# Substitutions in a nanobody directed at the tube protein Hcp

A lone glutamate, set in a loop of glycines and serine, marks one edge of the site on Hcp, a type VI secretion system tube protein from a Pyrinomonadaceae bacterium. The rest of the site consists mostly of strands and the N-terminus. All structures are computed, and every verdict on binding comes from prediction rather than measurement.

Target: MADAFLKIEGGPDGESTDGAHPSWMEILSFSWGVSQQTAGSVSSQGSLSASRADFQNFSFSKLMDKASSVLLQDCASGKHYGKATVQMHRAGETKELYQEYVFTDVMLTNYSIGGSEGGGIPVESATFAYGKVEWKYIPTKVAGGKGTGEVPGSWDLTKNAKS

Starting nanobody: QVQLQESGGGLVQAGGSLRLTCALSERILSNMRLGWFRQPPGKEREFVASLYVVPDRTHYTDSVKGRFTISRDNAENTLYLQMNSLKTEDTAVYYCAATIIDPFSPDTKFKYWGQGTQVTVSS

Computed backbone of the complex, before any changes:
Amino acid sequence: MADAFLKIEGGPDGESTDGAHPSWMEILSFSWGVSQQTAGSVSSQGSLSASRADFQNFSFSKLMDKASSVLLQDCASGKHYGKATVQMHRAGETKELYQEYVFTDVMLTNYSIGGSEGGGIPVESATFAYGKVEWKYIPTKVAGGKGTGEVPGSWDLTKNAKS
Amino acid sequence: QVQLQESGGGLVQAGGSLRLTCALSERILSNMRLGWFRQPPGKEREFVASLYVVPDRTHYTDSVKGRFTISRDNAENTLYLQMNSLKTEDTAVYYCAATIIDPFSPDTKFKYWGQGTQVTVSS
Repeated sequence: MADAFLKIEGGPDGESTDGAHPSWMEILSFSWGVSQQTAGSVSSQGSLSASRADFQNFSFSKLMDKASSVLLQDCASGKHYGKATVQMHRAGETKELYQEYVFTDVMLTNYSIGGSEGGGIPVESATFAYGKVEWKYIPTKVAGGKGTGEVPGSWDLTKNAKS
Repeated sequence: QVQLQESGGGLVQAGGSLRLTCALSERILSNMRLGWFRQPPGKEREFVASLYVVPDRTHYTDSVKGRFTISRDNAENTLYLQMNSLKTEDTAVYYCAATIIDPFSPDTKFKYWGQGTQVTVSS
């Protein structure tokens, strides 16, 4: 069972049979982050000035499934999607949701596929850019599966600001 | 740098069972692919079984389907190969292997290998 799932609104279905994620794409691995470039004024005695946040595109890998052909086509044509949602679950019996990303104004910027010795289903790697991202972390309670006190954040890349 | 060490090989009669163990020097990560290969006498190394840790997806070469089971124990950092209904053609040096699946590249080639353990199936 996958611990991370991706759904693209207006995009292709995957093959997940997970009860909470029917037809989502199952994700093997992903990479995402942000860095802050400092302003050109650098002083060994002064504080650094923020310039602009540099949010990475969201990169992920998955096994080939029925979404693959559509992702390839949509990447080649430069199709835009309204929203992409990534949900991550803790390992364990309850498989609690602990992290969610919601990306707005999404476009695939890379799609590649590869196989290797040992057979099995090929692996794909894909990347998408976005105009806005919202994230939230869901803490775990001792007695329950779901945490309380979700910790949200957001960024609108078109405004270089919290949204 | 993942180091792998196989154990559990030996001599077994046809129809018998054997469980191979592969100890990993590091934690089994969710983005790993793990596998077993074998090299029969006088032949090239061939694929036996593999496992994507997430979504816990397994694959077997046809000649071992239904007889061999690949599994793992994350708490013990250990990969297993349960071999049942062994045949003389299963005689080989068995290797465990691992790699890390990169979100930027679809390359799944096994990068880390053990030294191998001999399995001999007598008639």

Numbering is sequential along each chain, with no antibody scheme applied. Substitutions are all in the binder, and each variant is compared with the baseline, the best design up to that point.

## 1. R33->E/S105->N

The R33->E/S105->N variant, modelled with the target, is seemingly a weaker binder. In the baseline, CDR1 residue R33 hydrogen-bonds to target S116 and the G119 backbone, while CDR3 residue S105 grazes target S125. The variant has no reliable pose. Glutamate cannot donate arginine's hydrogen bonds and may repel target E117, although neither substitution is tested alone.

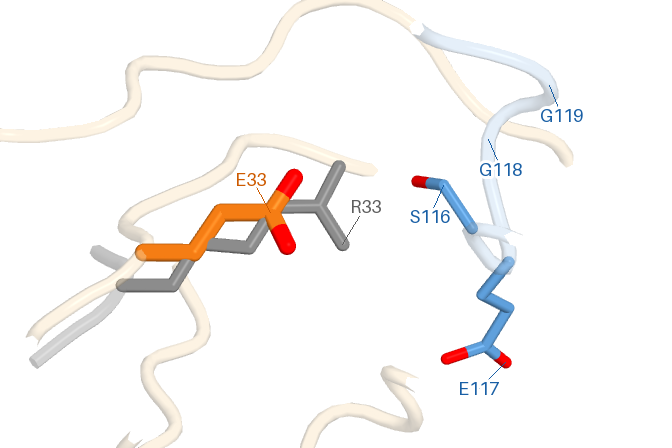
R33->E near target S116, E117 and G119, with the old side chain gray, the new one orange and target residues blue. Here and below, any dashes link polar atoms that lie close in one sampled model; only those that persist from model to model count as bonds in the text.

## 2. R33->N/P103->H

R33->N/P103->H is predicted to engage the target far less strongly than the baseline does. CDR3 residue P103 normally rests against target S29, F30, S59 and F60, with its backbone hydrogen-bonded to S125. No dependable placement emerges. Histidine may disturb this compact fit, or asparagine may fall short of R33's partners.

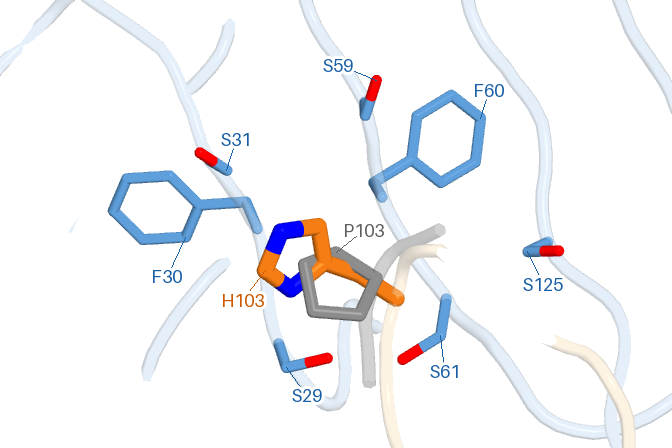
P103->H beside target S29, F30, S59, F60 and S125.

## 3. F110->D

With F110->D, predicted engagement with the target likely fades. CDR3 residue F110 only brushes target E117, so direct contacts explain little, and the variant's pose is uncertain. Placing a carboxylate near that glutamate could be unfavorable.

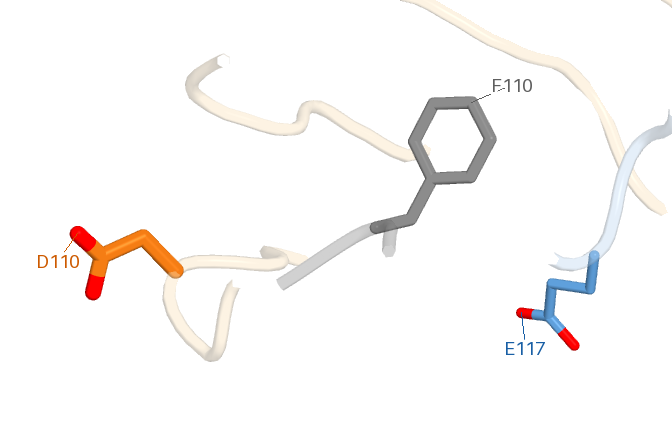
F110->D near target E117, with the variant laid onto the earlier design's pose.

## 4. Y52->K/F104->L

In this model, Y52->K/F104->L appears to leave the binder far worse at binding. CDR2 residue Y52 lies against target L63 and V123 and hydrogen-bonds to the I121 backbone, while CDR3 residue F104 covers target S31 and S59. The variant cannot be placed with confidence. Lysine plausibly suits the hydrophobic patch poorly, but both rings are removed together.

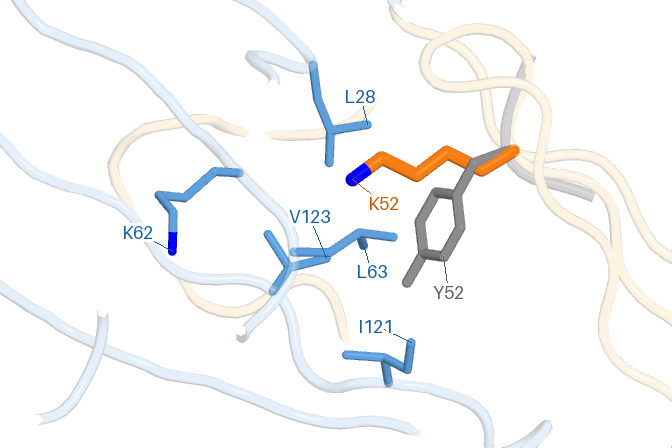
Y52->K near target L63, I121 and V123, with the variant laid onto the earlier design's pose.

## 5. P106->F

With P106->F in place, predicted binding falls sharply. CDR3 residue P106 sits on target S112, I113, G114, V123 and E124. Phenylalanine yields no trustworthy pose, so the contacts cannot show why it fares badly.

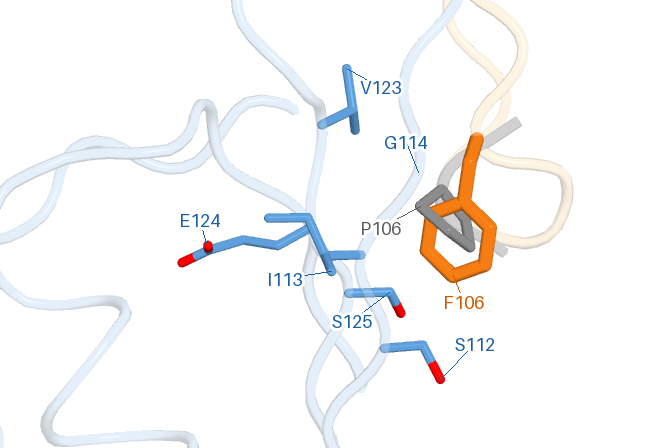
P106->F beside target S112, I113, G114, V123 and E124.

## 6. F104->G

For the binder carrying F104->G, modelled association is disfavored relative to the baseline. Glycine removes the ring covering target S31 and S59, and the pose becomes uncertain. Lost packing and a floppier CDR3 are both plausible causes.

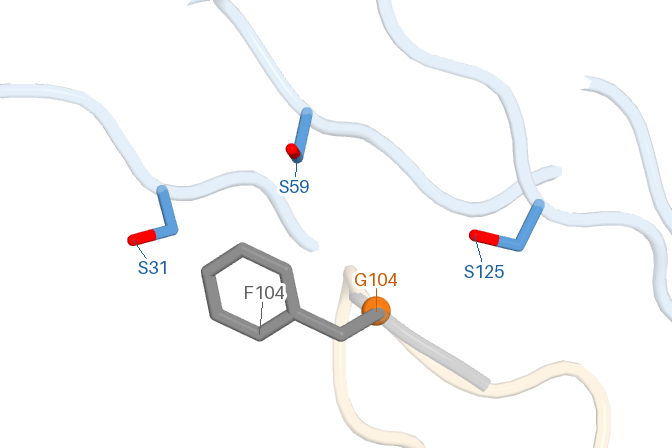
F104->G beside target S31 and S59.

## 7. V54->S

The V54->S variant is seemingly a stronger binder in the model. At this CDR2 position, valine's packing on target A2 gives way to hydrogen bonds with the backbone of M1 and D3, suggesting that a hydroxyl suits the exposed N-terminus. Binder S105 gains a backbone hydrogen bond to target S125, while binder R33 and Y52 lose theirs to target G119 and I121, respectively. This variant becomes the baseline.

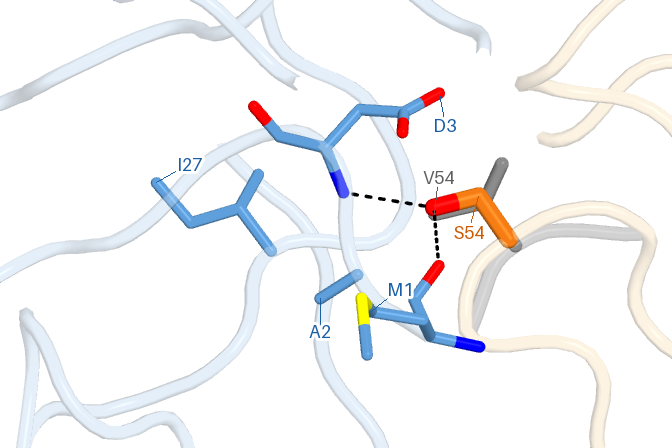
V54->S beside target M1, A2 and D3.

## 8. P106->R

P106->R is expected to engage the target much less strongly than the baseline does. Proline contacts target S112, I113, G114 and E124, whereas arginine gives no credible pose. The nearby acidic E124 is apparently not enough to make a positive charge useful.

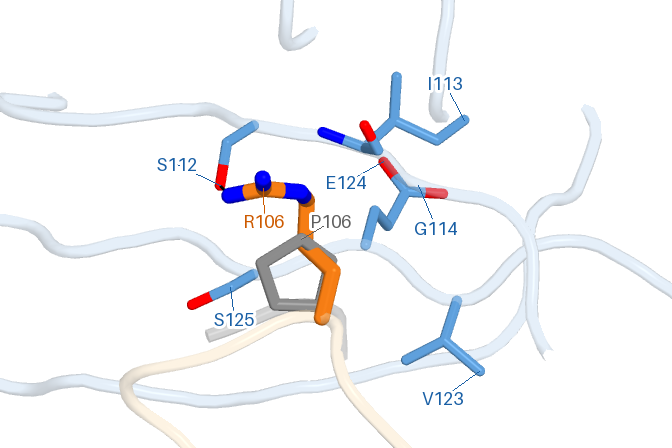
P106->R beside target S112, I113, G114 and E124.

## 9. S105->H

The S105->H variant's modelled engagement likely weakens. Serine's backbone hydrogen bond to target S125 is lost, and histidine hardly reaches that residue. Binder P106 gains contact with target V123 and S125, suggesting that the larger side chain shifts the loop at the bond's expense.

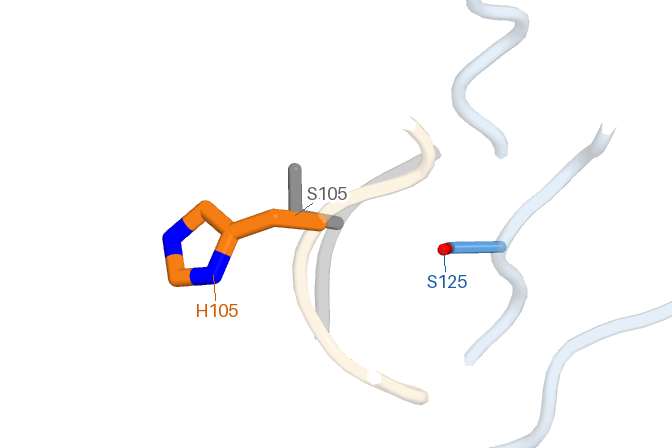
S105->H beside target S125.

## 10. S54->F/D56->Y

In this model, S54->F/D56->Y appears to leave the binder better at binding. F54 exchanges serine's hydrogen bonds for packing on target D3, F5, E26 and I27. Neighboring D56 only skims target M1, and Y56 makes no persistent contact. Binder S30 picks up hydrogen bonds to target M1 and D3, while binder P55 releases M1 and A2. The broad F54 ring is a plausible contributor, though removing an acid near this acidic region may also help. Both substitutions enter the baseline.

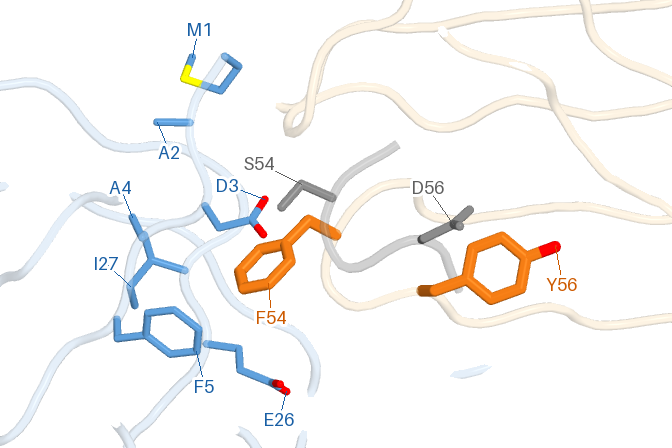
S54->F/D56->Y near target M1, D3, F5, E26 and I27.

## 11. P106->R

With P106->R in the updated baseline, predicted binding falls. This time arginine retains proline's packing on target S112, I113 and G114 and adds a hydrogen bond to S112. These contacts do not explain the decline, though partly burying a charge may cost more than the bond returns.

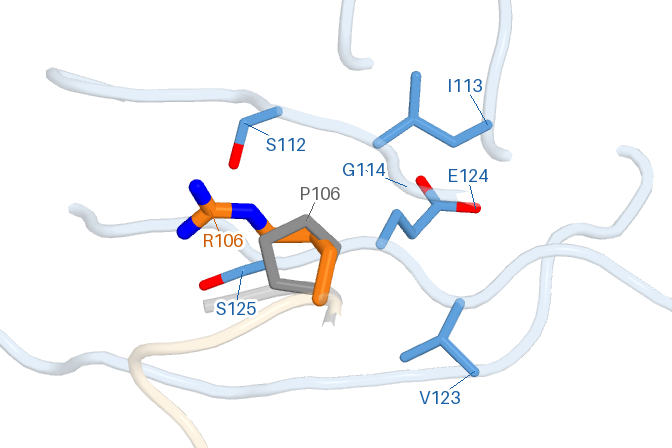
P106->R beside target S112, I113 and G114.

## 12. D102->E/P103->F

For the binder carrying D102->E/P103->F, computed association is strongly disfavored. CDR3 residue D102 lightly touches target S29 and S61, while P103 nestles against target S29, F30, S31, S59 and F60, bonding to S125 through its backbone. No reliable pose remains. As in variant 2, a bulky ring may fit poorly in proline's place, but again a second substitution clouds the cause.

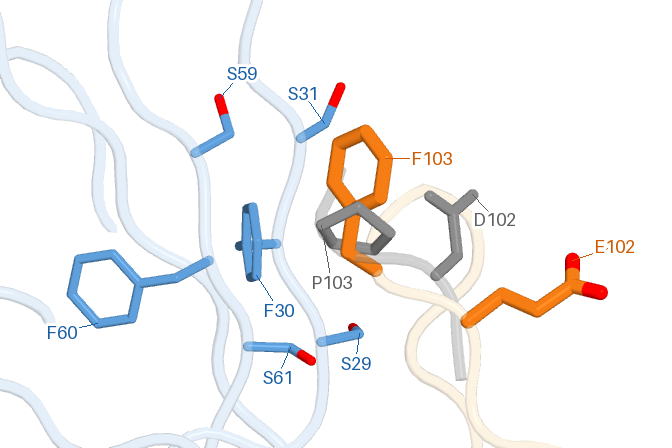
D102->E/P103->F near target S29, F30, S31, S59, F60 and S61.

## 13. Y52->F/F54->T

Modelled with the target, Y52->F/F54->T is seemingly a weaker binder. F52 keeps the packing on target L28, L63 and V123 but lacks tyrosine's hydrogen bonds to S116 and the I121 backbone. T54 reaches only target A2 and D3, giving up F5, E26 and I27, and binder S30 and N31 lose target M1. Either the missing hydroxyl or the smaller residue at 54 could be responsible.

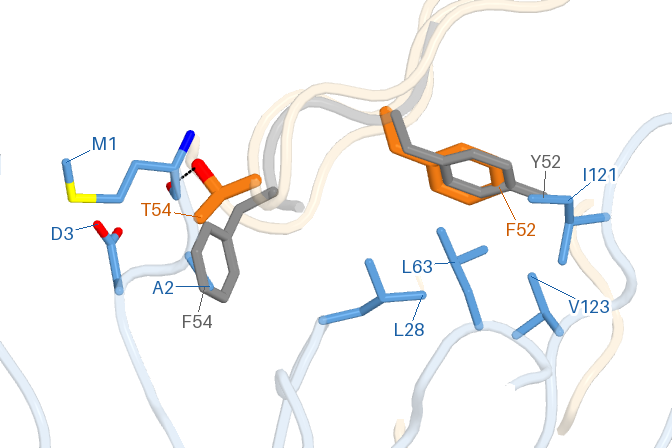
Y52->F/F54->T near target A2, D3, L28, L63, I121 and V123.

## 14. P106->T

P106->T is predicted to engage the target about as strongly as the baseline does. Threonine keeps target S112, I113 and G114 and adds V123 and E124, while binder F110 loses target E117. Proline's ring therefore seems dispensable here, but the baseline is unchanged.

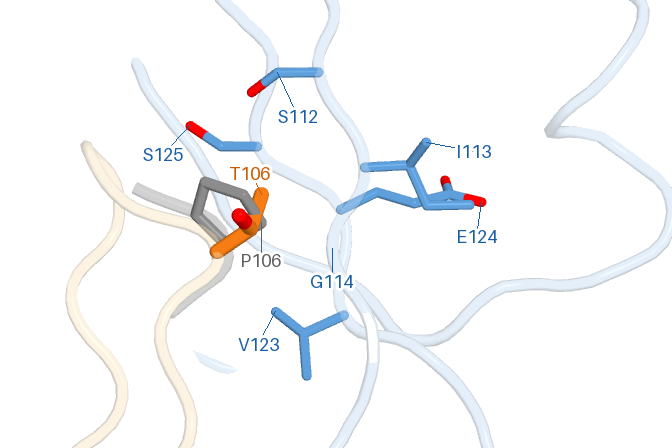
P106->T beside target S112, I113, G114, V123 and E124.

## 15. Y52->S/I101->T

With Y52->S/I101->T, computed engagement likely fades substantially. Serine scarcely reaches target L28 and L63 and loses tyrosine's other contacts. In CDR3, T101 still packs on target L28 and hydrogen-bonds to S29, as I101 does through its backbone. Binder N31, R33 and P55 also lose contacts. Uncovering the hydrophobic patch is the likelier cause, though it is not isolated.

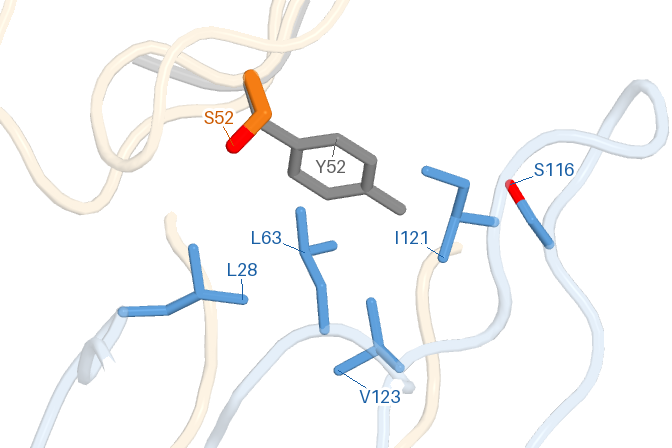
Y52->S near target L28, L63, S116, I121 and V123.

## 16. P106->W

In this model, P106->W appears to leave the binder better at binding. Tryptophan keeps target S112, I113 and G114 and extends onto G115 and V123, although binder Y52, F54 and P55 lose target V123, I27 and L28, respectively. The flat indole plausibly lies well over the glycines. Phenylalanine fares badly here in the starting design, so aromaticity alone is no explanation, and the surrounding sequence may matter. The substitution is kept.

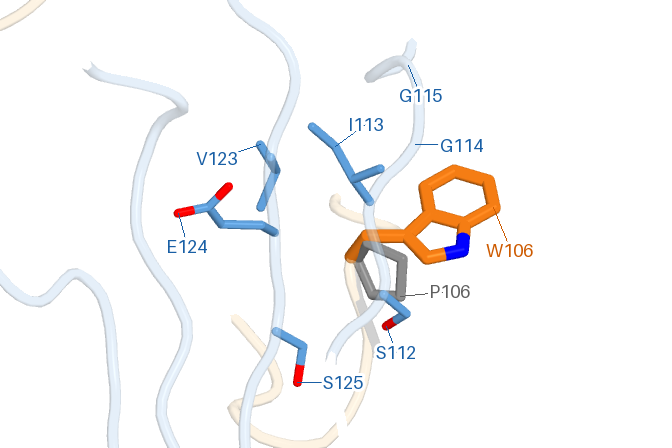
P106->W beside target S112, I113, G114, G115 and V123.

## What the predictions favor

The best design carries V54->F/D56->Y/P106->W. It is predicted to bind far better than the starting nanobody, with a confidently modelled interface.

Final nanobody: QVQLQESGGGLVQAGGSLRLTCALSERILSNMRLGWFRQPPGKEREFVASLYVFPYRTHYTDSVKGRFTISRDNAENTLYLQMNSLKTEDTAVYYCAATIIDPFSWDTKFKYWGQGTQVTVSS

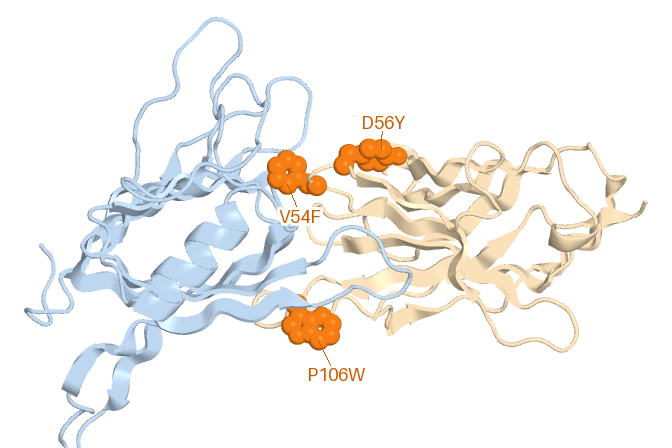
The final complex, with the target pale blue, the binder pale orange and side chains that differ from the start as orange spheres.

The predictions favor aromatic coverage at several binder positions: Y52 on target L28 and L63, F54 on target D3, F5 and E26, F104 on target S31 and S59, and W106 along target S112 to G115. Compact P103 and S105 accompany backbone hydrogen bonds to target S125. Binder R33 and H59 hydrogen-bond to the glycine-rich loop, and binder R57 forms a salt bridge with target E26, although H59 and R57 are never varied.

The models disfavor acids at binder positions 33 and 110, lysine or serine at 52, glycine at 104, bulky rings at 103 and 105, and arginine at 106. The evidence at 33, 52 and 103 comes only from paired substitutions. Position 106 calls for a specific fit: tryptophan is favored in the improved background, but a large side chain is not enough by itself.